Target, a putative RusA family protein from Selenomonadaceae: MQEPFRFTIYGRPATKKNSSRCFGGRILPSKAYCDYESRFHRQLMDMRKIMEVPHYSCPVSITCHYWLDSKRSFPDLIGLEQATADIISDVYKTDKTLHKKVLKREWILSDDRIIKNWDGSRIVGIDKERPRVEVTIRPLEVTEDEIDPYILRQVEQKSRLF

Starting minibinder: DDDEDDEEDKENEKFLKPLQKILRAIIKELQSIKKNSDDENIKQGAQMMIDMLQHAYYAVAETFRKQKEERKKKKKKKKQ

Computed backbone of the complex, before any changes:
């Protein structure tokens, strides 16, 4: 049994849905979201300098407690959860020569498909001085019916490498 | 060759870098206390302290980043 991993990222949480800039008919993420994502990633890199940060490839449960600095532009919880999942998951790019995805950047989760629930996640309230998200990640034992077949194939392939 | 901005940044680093080092060391000790304790109250207290000190660490790191960005903007203006 593994201890839950807990960390906090400071800055007002933002969602992608607040994009309001259209250039040439394209919808772009808002500046607020781009700044939030960048700050989140910088704090993750700083966190690695001060503690061991696990990398999960097994099913997990995630609890996020969101604190806003004000009620203005109040985000929806689902949007915040989607942003968190996107930001902390590994980044892949397509290698045209190999015709497959290769790892570009490793964060905390191998794939956002391993998130099985968001139990206890909520927008907790207002903290004008320290807007933030408090994150707890724990390994989750699940039935085989709860596991994405794509994830099962990845585990089987790793088991056969030796 | 104008190194006045670099000299001011070095003076700030002289004070802030030791602070980051101290914060990192304290956080590592708190993580050890949390890992080795069976008492949930001690674990929770250690985590609260880690969160506070981690916030301070991020604030110092962000100060360095902002100072670098402002120095870059000043050098661009001088070249115009």
């Amino acid at each position: 049994m593994q201890e839950p991993f807990r960390f906090t990222i400071y800055g007002r949480p933002a969602t992608k849905k607040n994009s309001s800039r259209c250039f040439g008919g394209r919808i772009l993420p808002s500046k607020a979201y781009c700044d939030y994502e960048s700050r989140f990633h910088r704090q993750l890199m700083d966190m690695r300098k001060i503690m061991e940060v696990p990398h999960y490839s097994c099913p997990v449960s995630i609890t996020c407690h969101y604190w806003l600095d004000s009620k203005r532009s109040f985000p929806d919880l689902i949007g915040l959860e989607q942003a968190t999942a996107d930001i902390i998951s590994d980044v892949y790019k397509t290698d045209k020569t190999l015709h497959k995805k290769v790892l570009k950047r490793e964060w905390i989760l191998s794939d956002d498909r391993i998130i099985k629930n968001w139990d206890g996640s909520r927008i907790v309230g207002i903290d004008k001085e320290r807007p933030r998200v408090e994150v707890t990640i724990r390994p989750l034992e699940v039935t085989e019916d709860e596991i994405d077949p794509y994830i099962l194939r990845q585990v089987e392939q790793k088991s056969r490498l030796f | 060759d104008d190194d006045e901005d670099d000299e001011e940044d070095k003076e700030n680093e002289k004070f802030l870098k030791p602070l980051q080092k101290i914060l990192r060391a304290i956080i590592k000790e708190l993580q050890s206390i949390k890992k080795n304790s069976d008492d949930e109250n001690i674990k929770q207290g250690a985590q609260m302290m880690i969160d506070m000190l981690q916030h301070a660490y991020y604030a110092v790191a962000e100060t360095f980043r902002k100072q670098k960005e402002e120095r870059k903007k000043k050098k661009k203006k001088k070249k115009q």

All structures and binding outcomes described here were predicted by computation, and none was measured.

## Candidate 1: position 24

The edit R24->G removed a helix 1 side chain that hydrogen-bonded to the backbone of target K49 and rested on target I50. It was predicted to be neutral, so the starting design remained the parent sequence. Glycine only grazed target I50, and binder Q54 lost contact with that residue, suggesting that these interactions contributed little here.

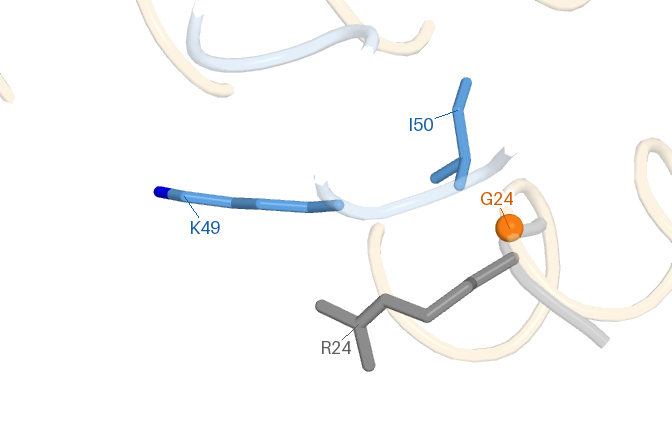
R24->G near target K49 and I50, with the old side chain in gray, the new one in orange and target residues in blue. Only one of the repeated predictions is pictured each time, with dashes for its possible hydrogen bonds; the text goes by what most predictions agree on, which may be fewer bonds.

## Candidate 2: position 58

In helix 2, Y58->S replaced a ring that lay against target Y10, Q43 and D46. Predicted binding was much stronger, and this candidate became the parent sequence.

Serine hardly reached target D46, but helix 1 gained contacts: binder Q20 with target K49, L23 with target I50, and R24 with the backbone of target R48. Binder D51 lost its backbone hydrogen bond to target Y10, and H55 left target R130. The bulky tyrosine had probably kept the helices from settling against the target.

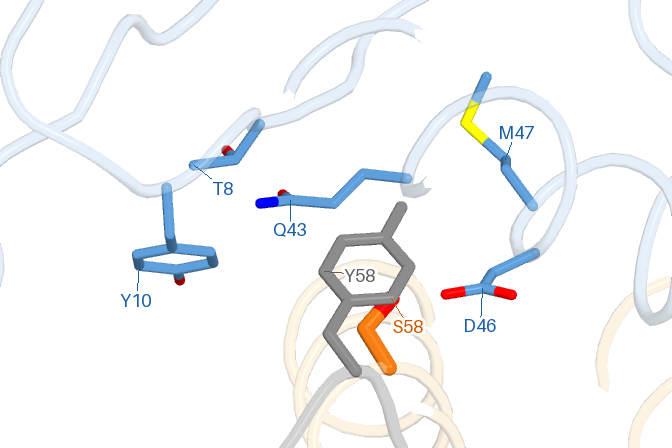
Y58->S with target T8, Y10, Q43, D46 and M47.

## Candidate 3: positions 27, 35, 58 and 65

This candidate combined I27->L, K35->G, S58->N and R65->K. Binder I27 had contacted target I50 and M51, while K35 and S58 had brushed target E3 and D46, respectively. R65 had sat against the like-charged target R42 and formed a salt bridge with target D46.

The predicted effect was negative, and the edits were dropped. Leucine kept its contacts, but lysine lost the salt bridge while staying near target R42, and asparagine made only glancing contacts. Binder Y57 left target K49, while K34 reached target E3. The lost bridge or added bulk at 58 may have been responsible.

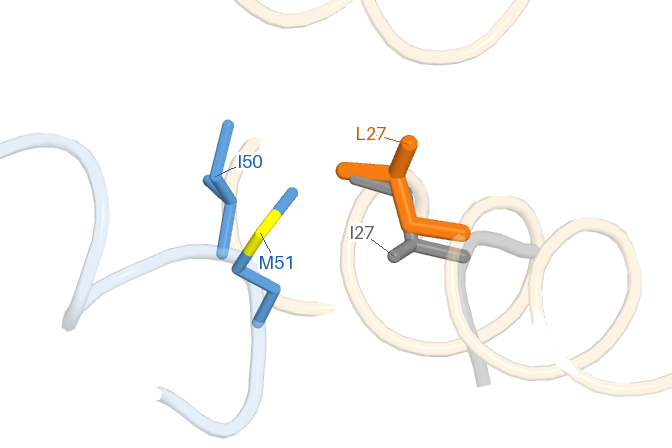
I27->L beside target I50 and M51.

## Candidate 4: positions 1, 23, 50 and 62

The edits were D1->N, L23->P, I50->R and E62->R. Binder D1 had no lasting contact, L23 leaned on target I50, binder I50 grazed target M51, and E62 paired with target R42.

Predicted binding was much weaker, and the parent sequence was kept. R50 contacted target M51 and the backbone of target R6, but R62 lost the salt bridge, and binder R24 and Y57 also lost contacts. Proline still touched target I50 but may have distorted helix 1. Reversing the charge opposite target R42 was another plausible cause.

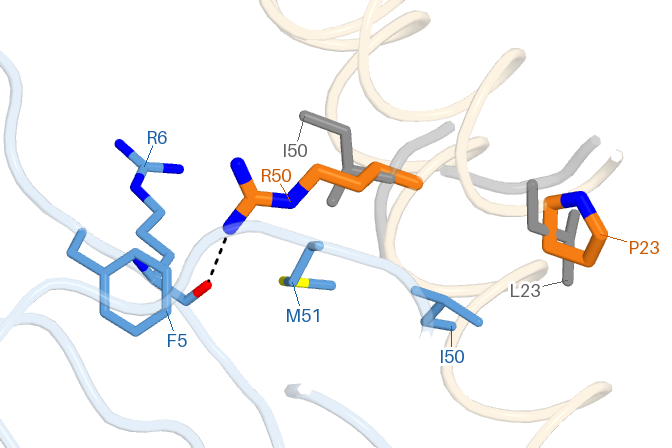
I50->R and L23->P with target F5, R6, I50 and M51.

## Candidate 5: positions 10, 44, 51 and 54

K10->R, Q44->E, D51->L and Q54->V were made together. Binder K10 and Q44 had no stable partners, and D51 only skimmed target R6. Q54 had hydrogen-bonded to the backbone of target T8 and contacted target M47 and M51.

The predicted effect was positive, and all four edits entered the parent sequence. E44 formed a salt bridge with target R6, L51 lay against target F7, and V54 against target M47 and I50, while R10 stayed unengaged. Target M51 exchanged binder I27 for binder I50. Matching nonpolar side chains to a hydrophobic patch, with a charge pair alongside, probably helped, though no edit could be credited alone.

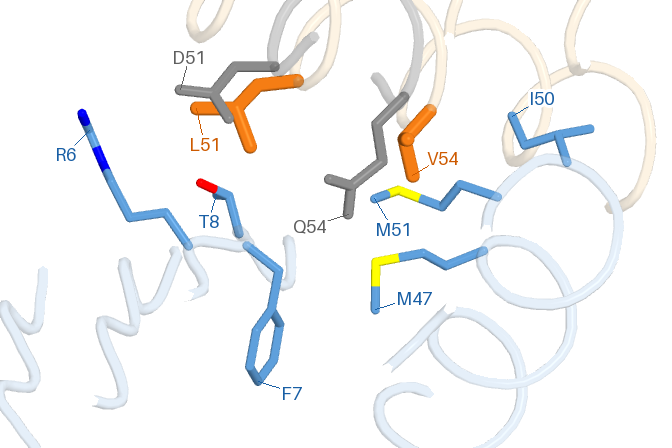
Q54->V and D51->L with target R6, F7, T8, M47, I50 and M51.

## Candidate 6: position 47

Q47->E altered a helix 2 residue lying against target R6. Predicted binding was essentially unchanged, and the edit was not kept. Glutamate held the same contact without forming a salt bridge, perhaps because binder E44 already paired with that arginine.

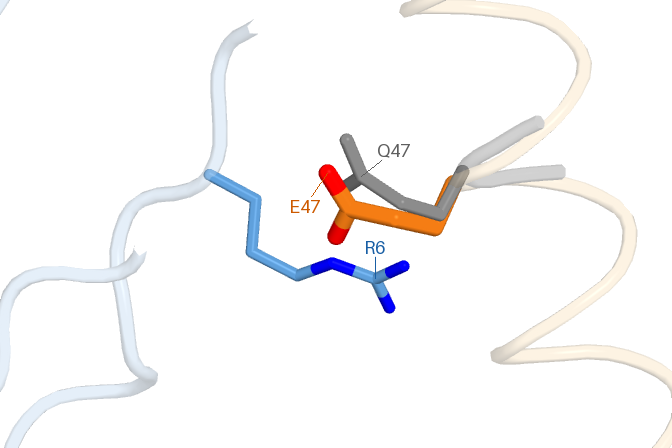
Q47->E next to target R6.

## Candidate 7: positions 20, 27, 44 and 65

This set comprised Q20->K, I27->L, E44->D and R65->A. Binder Q20 had touched target K49 and I50, and I27 had touched target I50. E44 and R65 had formed salt bridges with target R6 and D46, respectively.

The combination was predicted to be strongly deleterious and was discarded. K20 and L27 preserved their contacts, whereas D44 and A65 made no lasting ones. Aspartate was probably too short to reach target R6, and alanine had no charge to offer target D46, making the lost bridges the likeliest cause.

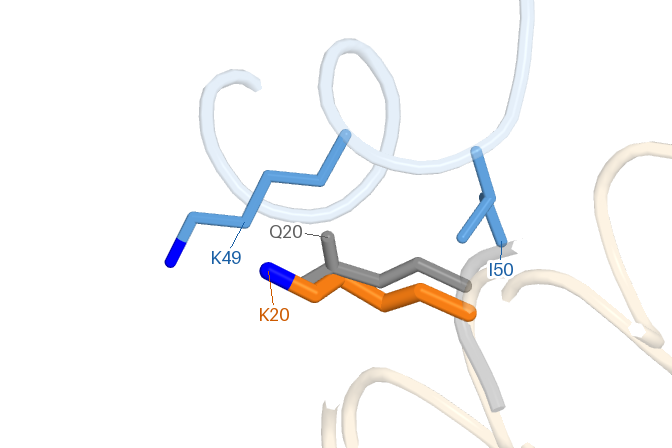
Q20->K beside target K49 and I50.

## Candidate 8: position 58

S58->D replaced a serine that, in the current parent sequence, sat against target D46 and hydrogen-bonded to it. The predicted effect was strongly negative, so serine stayed. No reliable binding arrangement emerged. A carboxylate here would probably be repelled by target D46, and together with the tyrosine result this suggested a tight site suited to a small, uncharged residue.

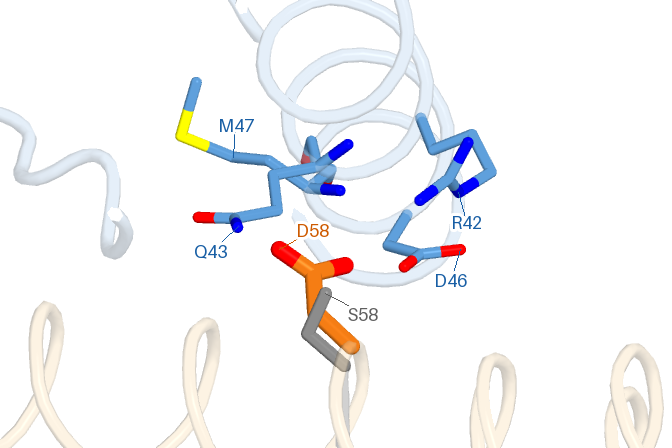
S58->D laid onto the parent sequence's pose, with target R42, Q43, D46 and M47.

## Candidate 9: position 17

K17->L changed a helix 1 residue with no consistent target contact. The edit was predicted to be neutral and was left out. Leucine found no partner either, so its hydrophobic surface apparently added nothing.

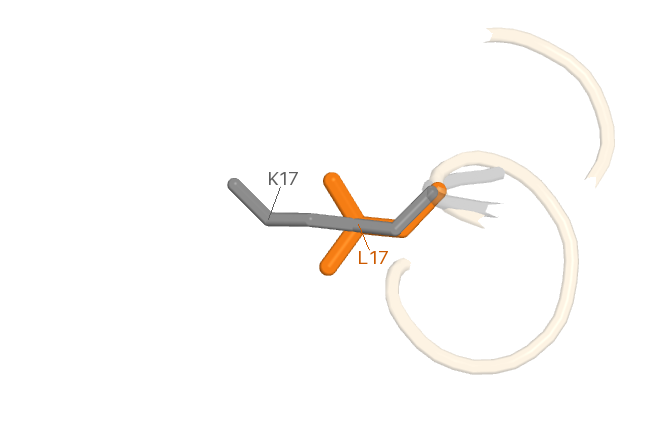
K17->L, with no target residue close enough to draw.

## Candidate 10: position 31

Q31->R lengthened a helix 1 side chain that just reached target M51. Predicted binding stayed about level, and the parent sequence was retained. Arginine hydrogen-bonded to the backbone of target E52, and binder K34 gained a salt bridge with target E3. These peripheral polar contacts may have done little more than replace interactions with water.

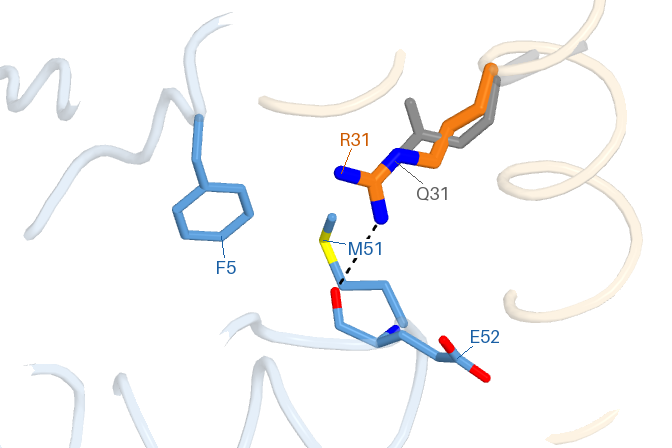
Q31->R with target F5, M51 and E52.

## Candidate 11: positions 23, 24, 50 and 62

The candidate carried L23->F, R24->E, I50->E and E62->H. Binder L23 and R24 had both rested on target I50, with R24 also bonded to the backbone of target K49. Binder I50 had contacted target M51, and E62 had paired with target R42.

Predicted binding was weaker, and none of the edits was adopted. F23, E24 and E50 kept the packing contacts, but the hydrogen bond from position 24 and the salt bridge from 62 disappeared. Binder Q20 left target I50 and bonded to the backbone of target K49. Losing the bridge, as in candidate 4, or placing a charge against target M51 could explain the decline.

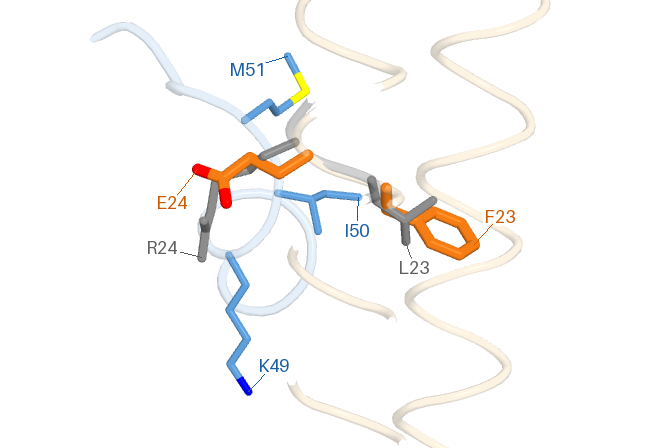
R24->E and L23->F near target K49, I50 and M51.

## Candidate 12: position 29

In helix 1, E29->A shortened a residue that had no regular target partner. The predicted effect was negligible, and the edit was set aside. Alanine also made no contact, consistent with a position outside the interface.

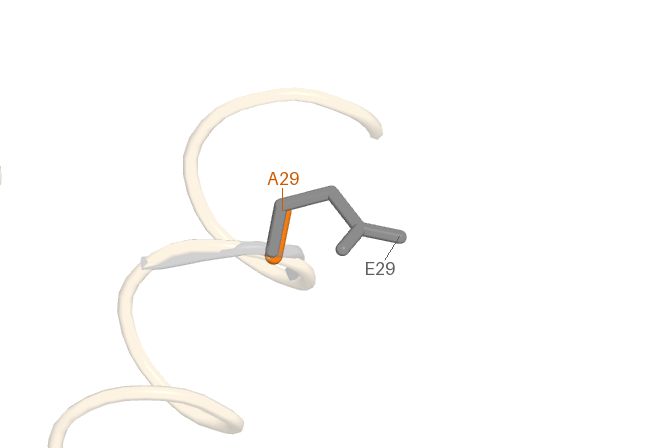
E29->A, with no target residue in drawing range.

## Candidate 13: positions 5, 37, 52 and 76

D5->P, S37->T, M52->A and K76->R affected both helices and the connecting loop, all at residues without persistent target contacts. Together they were predicted to be neutral, leaving the parent sequence in place. None of the new residues engaged the target, although binder K43 gained a salt bridge with target E3. The proline was probably tolerated because it lay near the N-terminus.

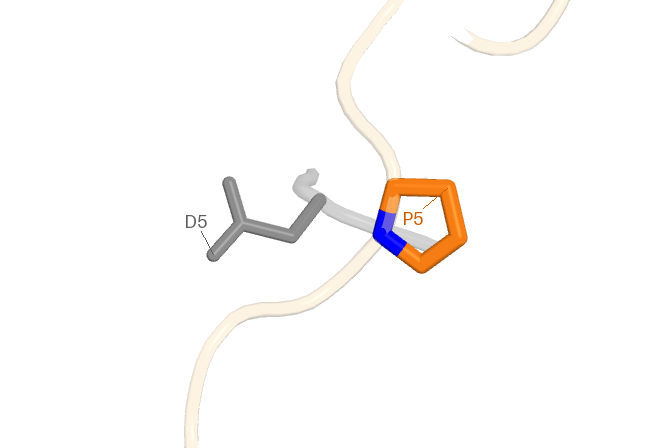
D5->P, with no target residue near enough to show.

## Candidate 14: position 61

A61->P replaced a helix 2 alanine that lightly touched target D46. Predicted binding fell sharply, and alanine was retained. The complex could not be modelled with confidence. Proline lacks the backbone NH needed for helical hydrogen bonding, and it probably disrupted the segment presenting binder S58, E62 and R65.

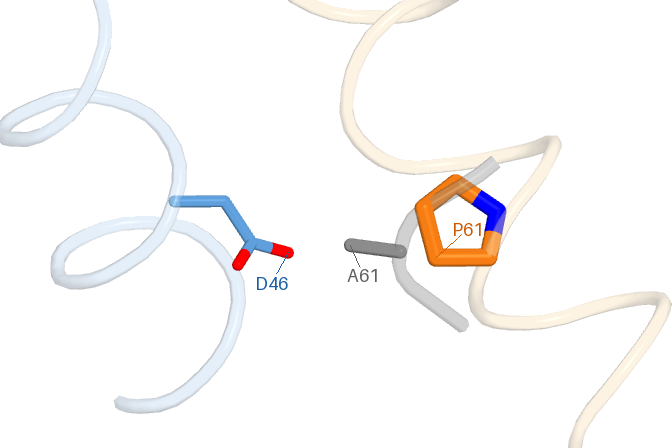
A61->P beside target D46.

## Candidate 15: position 76

K76->R was tested alone, at a site near the end of helix 2 that did not engage the target. Predicted binding was about the same, and the edit was not carried forward. Arginine kept the charge and likewise made no stable contact.

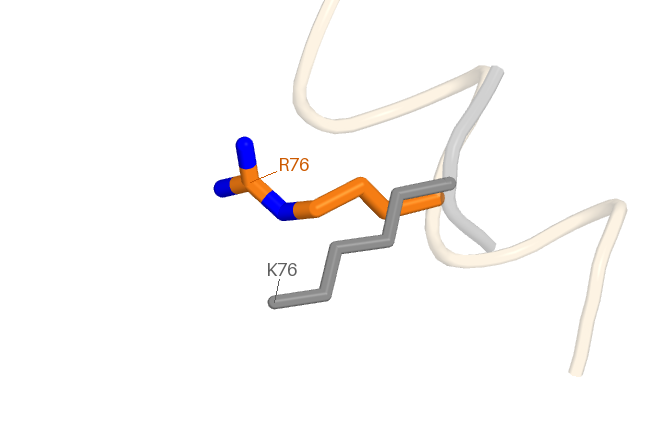
K76->R, with no target residue close enough to appear.

## Candidate 16: position 48

M48->N exchanged a helix 2 residue in marginal contact with target R6. The predicted effect was neutral, so the parent sequence stood. Asparagine was equally marginal, suggesting that the interface did not rely on this methionine.

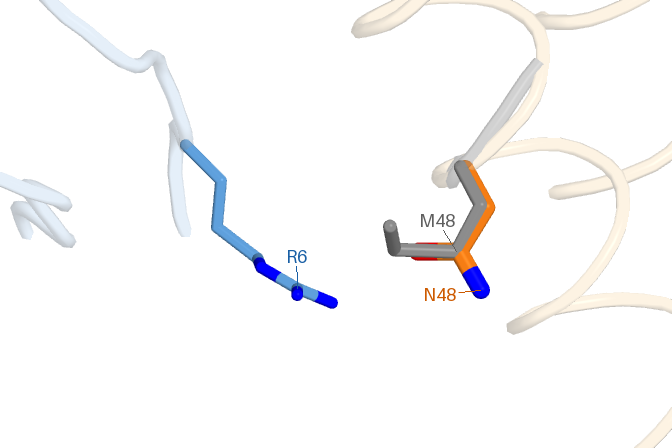
M48->N near target R6.

## Candidate 17: position 20

Q20->K was made alone, where glutamine had lain against target K49 and I50. It was predicted to be neutral and was not retained. Lysine maintained both contacts despite sharing the charge of target K49, so this edit was unlikely to explain candidate 7 by itself.

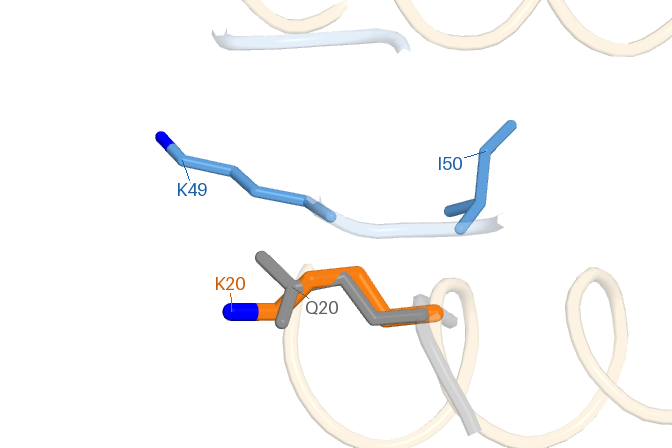
Q20->K with target K49 and I50.

## Candidate 18: positions 20, 27, 51 and 57

The edits were Q20->E, I27->Y, L51->Q and Y57->L. Binder Q20 had contacted target K49 and I50, I27 target I50, and L51 target F7. Y57 had spanned target D46, K49 and I50.

Predicted binding was far weaker, and the set was dropped. E20 formed a salt bridge with target K49, Y27 added contact with target M51, and Q51 and Q47 hydrogen-bonded to target T8 and the backbone of target R6, respectively. However, E20 and L57 no longer reached target I50, and Q51 left target F7. The new contacts apparently did not compensate for the lost hydrophobic packing.

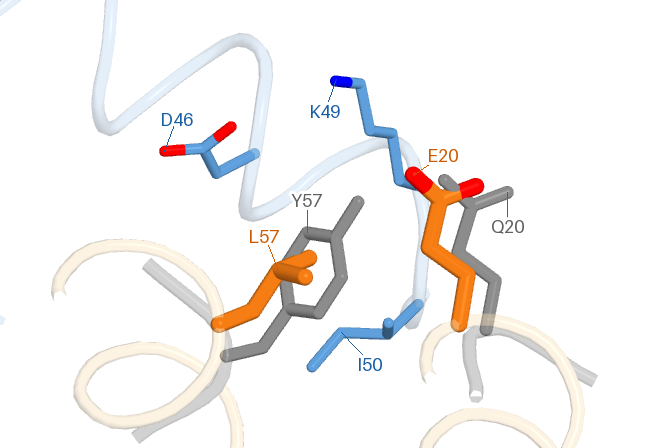
Y57->L and Q20->E with target D46, K49 and I50.

## The resulting design

Candidate 5 was the best overall, carrying K10->R, Q44->E, D51->L, Q54->V and Y58->S. Its interface was modelled confidently, and its predicted binding was much stronger than the starting design's.

Final sequence: DDDEDDEEDRENEKFLKPLQKILRAIIKELQSIKKNSDDENIKEGAQMMILMLVHAYSAVAETFRKQKEERKKKKKKKKQ

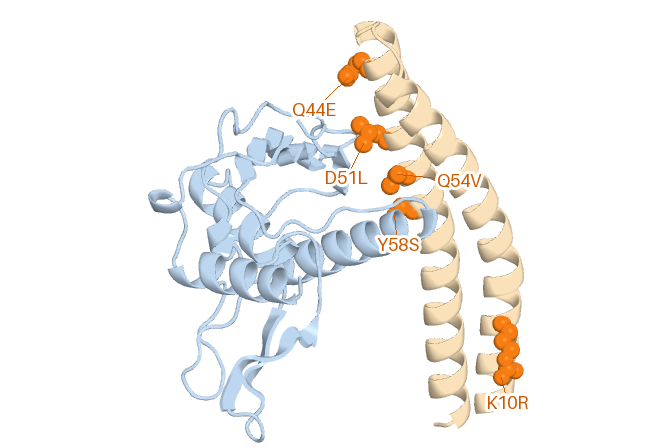
The final complex, with the target in pale blue, the binder in pale orange and side chains that differ from the start as orange spheres.

## What this target wants from a binder

The predictions favored a hydrophobic center covering target F7, M47, I50 and M51. Binder L23, I27, I50, L51, V54 and Y57 supplied it, pointing to aliphatic side chains at the first five positions and a broad ring at 57. Charge pairs flanked this center: binder E44 with target R6, E62 with target R42, and R65 with target D46. These preferences came from grouped edits, so their individual weights remained uncertain.

The clearest preference was for a small, uncharged residue at binder position 58, where serine far outperformed both tyrosine and aspartate. Binder positions 20, 24, 31, 47 and 48 tolerated the single edits tried, and extra peripheral contacts brought no predicted gain.

The predictions argued against bulk or negative charge at 58, proline within the contacting stretch of helix 2, shortening or recharging the salt-bridge residues, and trading hydrophobic packing for polar contacts.